# Side-chain swaps in a minibinder against a DinI-like protein

The target is the DinI-like protein of retron Ec67, from Escherichia coli.

Target sequence: MRIEIMIDKEQKISQSTLDALESELYRNLRPLYPKTVIRIRKGSSNGVELTGLQLDEERKQVMKIMQKVWEDDSWLH

Starting binder sequence: PARAVLARLDRLFAEGDIPEILDLLKRAFRRNRDKIDRYPGAFELVGIGTAFVEAFYAAGDIDRVSDRMAEALRSALSVVLSN

This is the structural model for those sequences.
């Protein structure tokens, strides 16, 4: 499974925050999807692309995990 | 004023009007940028949350913001709007 995240550079989110997000996503996803690869980039628009999943149920599970990581802000330190 | 913005956000969540939700969040972020150093976590939560909602909506994966995500966005935005 591969997750590509693009964050609009106009939002001015620090690289240290994006690195922490990446680390937290790996920690929550690799127990279920051991071959997970995550790329977070700053660019001209916001976007998330999930590839390498064949079932809608897997896609929904990954999306729920991403939302839970965002909702739990303990990793932002 | 912050109460008016949050009341509008609550109505937009209930209506499921994601384009207007995104516009409200992006405008509130931009108008309050001078406070980023004071509340960096809240601004980052609003920014990342806005990015996720926008991307999931554009992909056709959601047609409304979940109650959990809506409450978290509202809470973060209330800090962004505070003096």
């Amino acid at each position: 499974m591969r997750i590509e995240i693009m964050i609009d550079k106009e939002q001015k989110i620090s690289q240290s925050t994006l690195d922490a997000l990446e680390s937290e996503l790996y920690r929550n996803l690799r127990p279920l999807y051991p071959k997970t690869v995550i790329r977070i980039r700053k660019g001209s628009s916001n976007g998330v692309e999930l590839t390498g999943l064949q079932l809608d149920e897997e896609r929904k599970q990954v999306m729920k995990i991403m939302q839970k990581v965002w909702e739990d802000d303990s990793w932002l330190h | 004023p912050a109460r008016a913005v949050l009341a509008r956000l609550d109505r937009l969540f209930a209506e499921g009007d994601i384009p207007e939700i995104l516009d409200l969040l992006k405008r509130a972020f931009r108008r309050n940028r001078d406070k980023i150093d004071r509340y960096p976590g809240a601004f980052e939560l609003v920014g990342i949350g806005t990015a996720f909602v926008e991307a999931f909506y554009a992909a056709g994966d959601i047609d409304r913001v979940s109650d959990r995500m809506a409450e978290a966005l509202r809470s973060a935005l209330s800090v962004v709007l505070s003096n």

All structures and effects on binding here are computed estimates, untested by experiment.

## Round 1

Is it worth changing the binder's alanine 55 to glutamine? Probably not; binding is predicted to fall. Ala55, in helix 3, rests against the target's strand residues Gly47 and Val48. The variant cannot be placed reliably on the target, so crowding by the longer side chain is only a guess. The starting design remains the incumbent, the best so far.

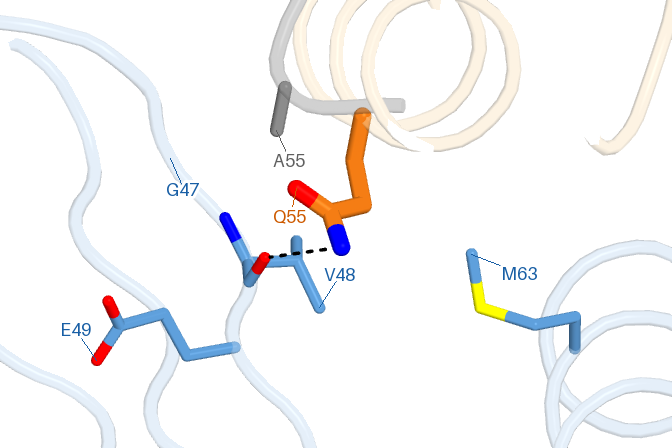
Alanine 55 (gray) to glutamine (orange), with target residues Gly47, Val48, Glu49 and Met63 in blue. Each close-up shows one of several predicted models, with close polar atoms joined by dashes; the text goes by what most predictions agree on, which may be fewer bonds.

## Round 2

Is binding gained or reduced by swapping alanine 51 to valine? Neither; it is predicted to stay about the same. Valine keeps alanine's contact with the target's Asn46 and also reaches Ile7. The extra bulk seems tolerated but unrewarded, so alanine stays.

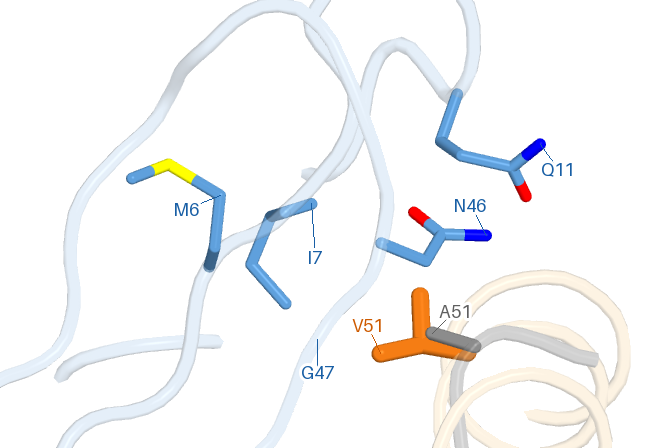
Alanine 51 to valine, near the target's Ile7 and Asn46.

## Round 3

Is isoleucine 48 to valine likely to harm binding? Yes, it is predicted to. From helix 3, Ile48 nestles against the target's Ile13, Leu21 and Trp70. Valine, one carbon smaller, may underfill this hydrophobic patch, though there is no dependable model of the variant to check. The swap is dropped.

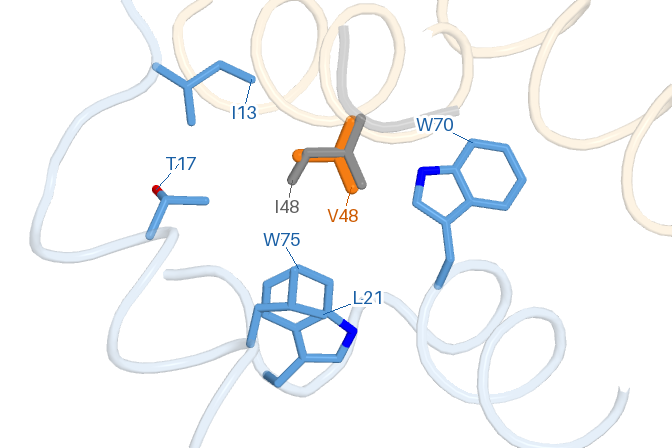
Isoleucine 48 to valine, among the target's Ile13, Leu21 and Trp70.

## Round 4

Should methionine 69 to asparagine gain or lose affinity? Likely neither; predicted affinity holds. Met69, in helix 4, lies against the target's Gln67 and Trp70. Asparagine keeps Trp70 and hydrogen-bonds to Glu71, but the binder's Leu45 loses its backbone hydrogen bond to Trp70. These changes may cancel, and the incumbent stands.

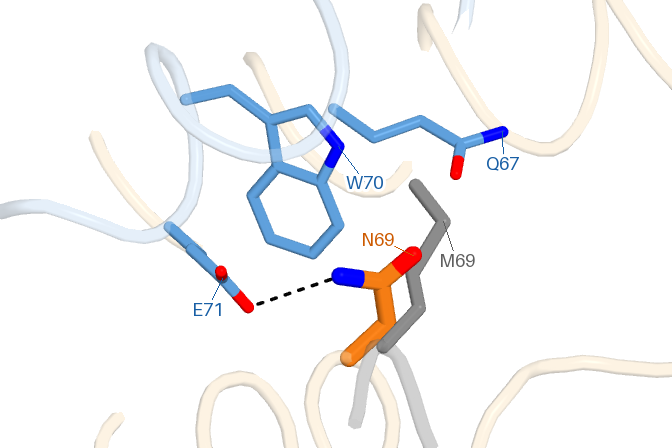
Methionine 69 to asparagine, beside the target's Gln67, Trp70 and Glu71.

## Round 5

Can you order alanine 72 to arginine without worrying about binding? Yes, it is expected to improve. Like alanine, arginine touches the target's Trp70 from helix 4, but it also hydrogen-bonds to the Glu71 backbone and forms a salt bridge with Asp73. A long, positive side chain plausibly suits this acidic stretch. Arg72 is carried forward.

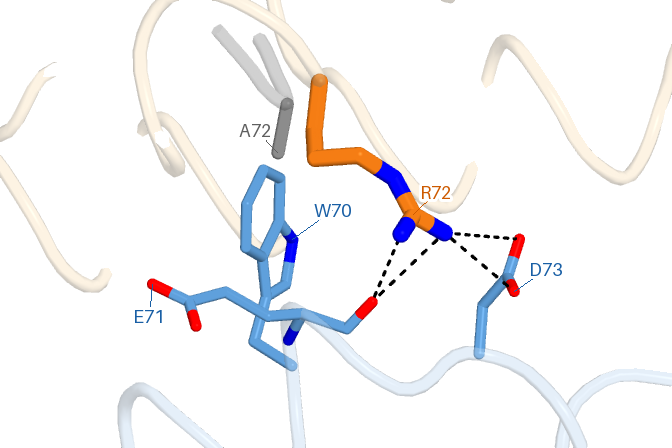
Alanine 72 to arginine, with the target's Trp70, Glu71 and Asp73.

## Round 6

What does alanine 58 to arginine do to binding? It enhances it, by prediction. Ala58, in helix 3, has no lasting contact with the target, whereas arginine hydrogen-bonds to the backbone of the target's loop residue Asn46. That added reach probably helps, although packing around the target's Trp70 also shifts. Arg58 joins the incumbent.

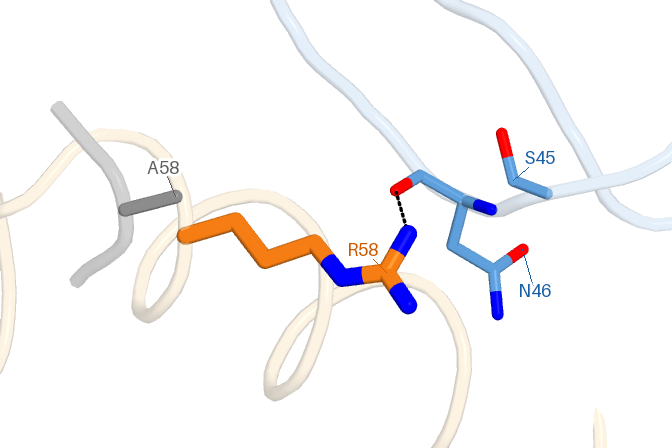
Alanine 58 to arginine, near the target's Ser45 and Asn46.

## Round 7

Is returning arginine 72 to alanine worthwhile? Probably not; weaker binding is predicted. Alanine restores contact with the target's Trp70, but gives up the hydrogen bond to the Glu71 backbone and the packing against Glu71 and Asp73. As in round 5, reaching the acidic stretch appears valuable. Arg72 stays.

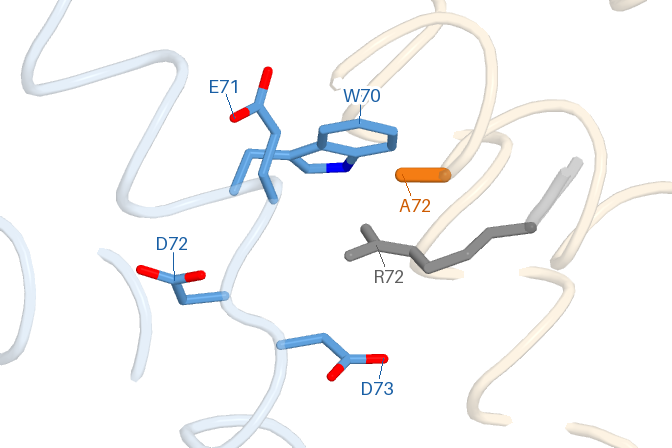
Arginine 72 to alanine, alongside target residues Trp70 through Asp73.

## Round 8

Does binding rise or fall with alanine 55 to threonine? Neither, according to the prediction. Threonine still sits against the target's Gly47 and Val48, losing Asn46 but hydrogen-bonding to the Gly47 backbone. Together with round 1, this suggests room for a short side chain but not a long one. Alanine is retained.

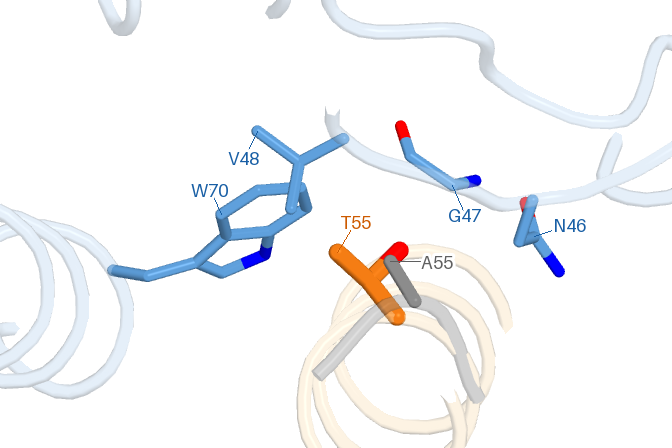
Alanine 55 to threonine, facing the target's Asn46, Gly47 and Val48.

## Round 9

Is glutamate 44 to aspartate likely to hurt? Yes, modeled binding weakens. Both acids hydrogen-bond from helix 3 to the target's Ser14 and Thr17. Elsewhere, the binder's Ile48 loses the target's Thr17 and Leu76, so the shorter aspartate may keep its bonds at the expense of neighboring packing. Glu44 stays.

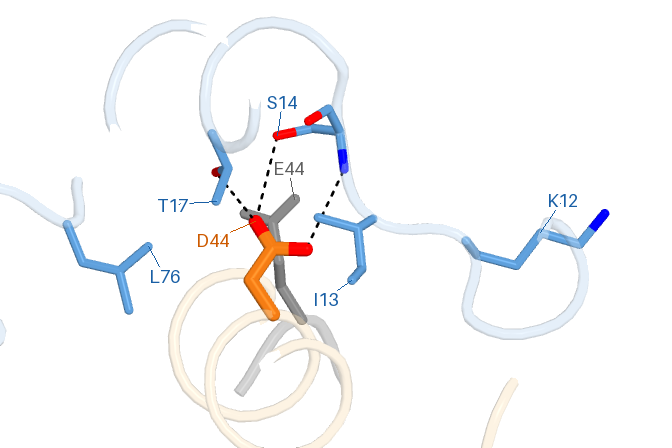
Glutamate 44 to aspartate, with the target's Ser14 and Thr17.

## Round 10

Would tyrosine 39 to aspartate gain or lose affinity? It is predicted to lose some. Neither residue makes steady contact with the target from this binder loop, and the contacts offer no clear explanation. The incumbent keeps tyrosine.

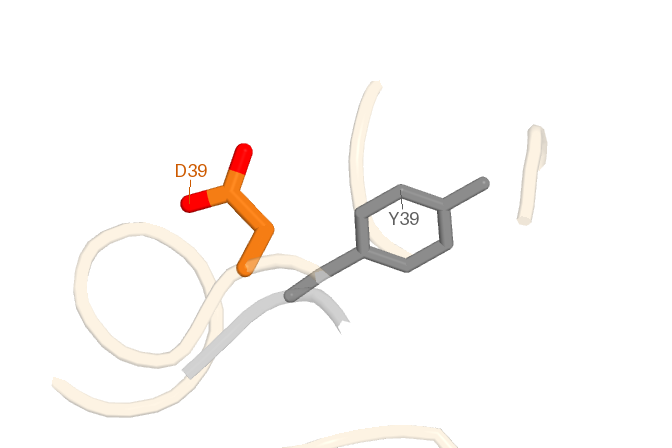
Tyrosine 39 to aspartate, with no target residue close enough to draw.

## Round 11

Can you swap isoleucine 48 to leucine without losing binding? Yes, a gain is predicted. Both touch the target's Ile13, Trp70 and Leu76, but leucine trades Thr17 for Trp75 and adds a backbone hydrogen bond to Trp70. The two are the same size, so leucine's branching probably fits this hydrophobic patch better. Leu48 is adopted.

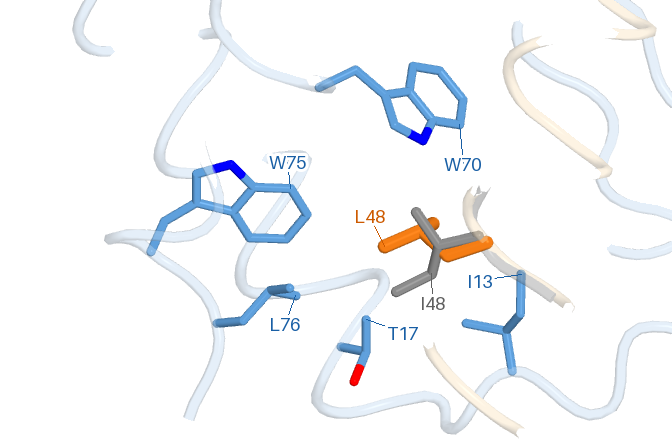
Isoleucine 48 to leucine, among the target's Ile13, Trp70, Trp75 and Leu76.

## Round 12

How does arginine 33 to glutamate affect binding? It leaves predicted binding essentially unchanged. This helix 2 position has no steady target partner in either the incumbent or the variant, which may be why reversing its charge matters so little. Arginine remains.

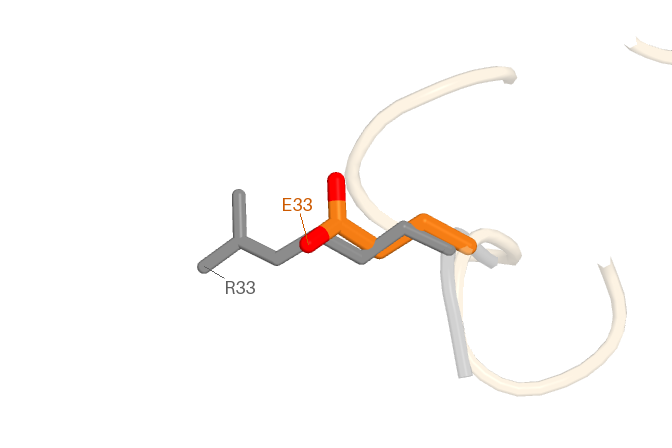
Arginine 33 to glutamate, with no target residue near enough to show.

## Round 13

Is arginine 68 to histidine worth making? Not for binding; no real change is expected. Arg68, in helix 4, only grazes the target's Glu71 and Asp72. Histidine leans on Glu71 and hydrogen-bonds to its backbone, but losing a positive charge near these acids may offset that. The incumbent stands.

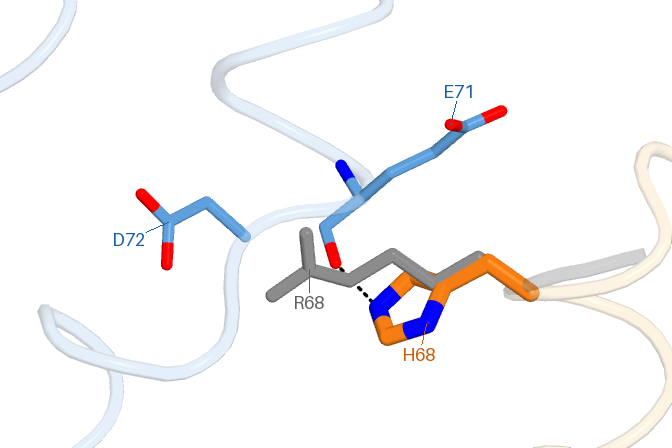
Arginine 68 to histidine, beside the target's Glu71 and Asp72.

## Round 14

Is binding gained or reduced with glycine 41 to arginine? Gained, by prediction. Gly41, in helix 3, has no steady target contact, and arginine merely brushes the target's Leu76. Meanwhile, the binder's Arg72 exchanges its salt bridge with Asp73 for a hydrogen bond to the Trp70 backbone. The contacts leave the gain unexplained, though attraction to the target's acidic loop or a steadier helix could contribute. Arg41 is kept.

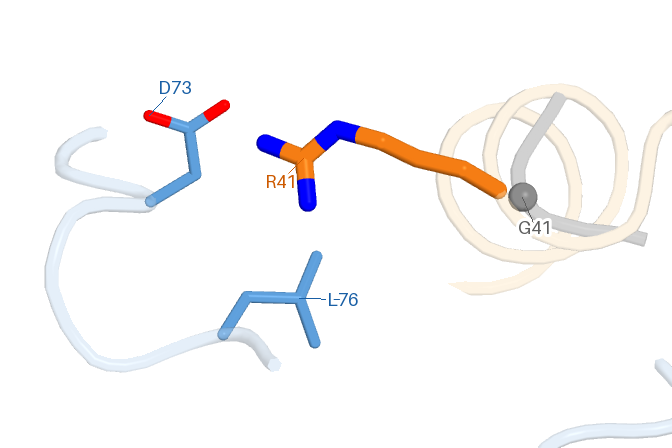
Glycine 41 to arginine, near the target's Asp73 and Leu76.

## Round 15

Is isoleucine 62 to glutamine likely to be harmful? Yes, a large drop in binding is predicted. Ile62, in a binder loop, only skims the target's Gln67, and glutamine makes no lasting contact. Farther away, the binder's Leu48 loses its hydrogen bond to Trp70 and its contact with Leu76. Perhaps isoleucine supports the fold that positions helix 3. The swap is discarded.

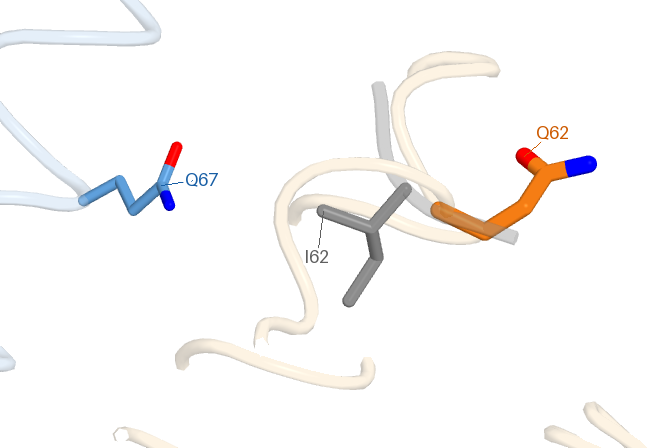
Isoleucine 62 to glutamine, with the target's Gln67.

## Round 16

Is valine 46 to leucine likely to gain or lose affinity? A loss is expected. Either residue makes only glancing contact with the target's Gln11. The larger leucine may nudge helix 3, since the binder's Glu44 loses a hydrogen bond to Ser14 and its Phe56 parts from Trp70. Val46 stays.

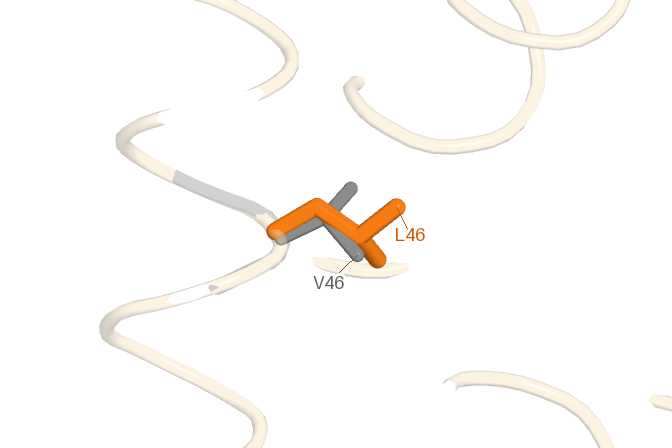
Valine 46 to leucine, with no target residue within drawing range.

## Round 17

Can you order alanine 59 to serine without risking binding? Yes, it is predicted to hold steady. Both small residues sit in helix 3 at the fringe of the target's Val48 and Arg59, where an added hydroxyl seems to matter little. The incumbent keeps alanine.

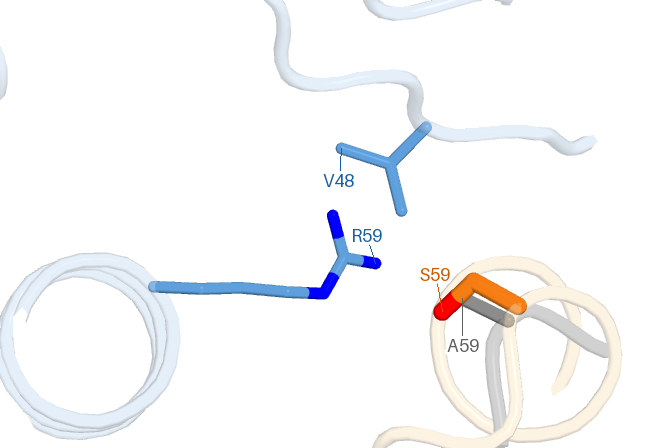
Alanine 59 to serine, near the target's Val48 and Arg59.

## Round 18

What does phenylalanine 29 to tryptophan do to binding? It impairs it, in the prediction. Phe29, in helix 2, rests on the target's Lys12, while tryptophan also covers Glu10 and Gln11. However, the binder's Glu44, Thr50 and Ala55 lose packing against Thr17, Gln11 and Asn46, respectively. The bigger ring may unsettle helix 3's fit, and Phe29 stays.

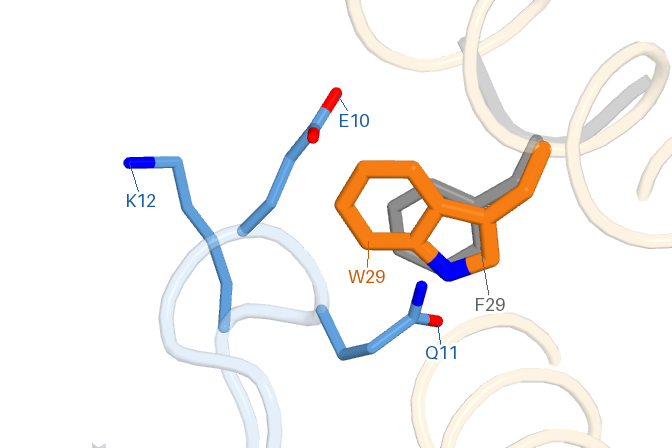
Phenylalanine 29 to tryptophan, beside the target's Glu10, Gln11 and Lys12.

## The best design and what the target favors

The best design combines four swaps: glycine 41 to arginine, isoleucine 48 to leucine, alanine 58 to arginine and alanine 72 to arginine. Its predicted binding is far better than the starting design's, and its interface is modeled with confidence.

Final binder sequence: PARAVLARLDRLFAEGDIPEILDLLKRAFRRNRDKIDRYPRAFELVGLGTAFVEAFYRAGDIDRVSDRMAERLRSALSVVLSN

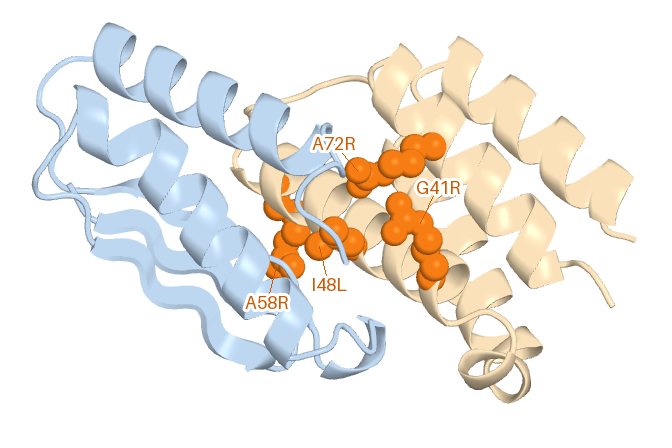
The final complex, with the target pale blue, the binder pale orange and side chains that differ from the start as orange spheres.

The predictions favor a hydrophobic face on binder helix 3, centered on the target's Trp70. Leucine is the best residue tried at position 48, where it also meets the target's Ile13, Trp75 and Leu76. The binder's aromatic Phe52 and Phe56 share Trp70, with Phe56 extending to Val48, Met63 and Met66. Position 55 suits a short side chain, alanine or threonine, against the target's strand.

Around this core, they favor polar side chains with reach: glutamate at 44 for the target's Ser14 and Thr17, arginine at 58 for the Asn46 backbone, and arginines at 41 and 72 near the loop bearing Asp73.

They argue against shortening binder residues 44 or 48, putting glutamine at 55, or enlarging Phe29 or Val46. They also favor keeping Tyr39 and especially Ile62, where the swaps tried cost predicted binding even though these residues have little or no contact with the target.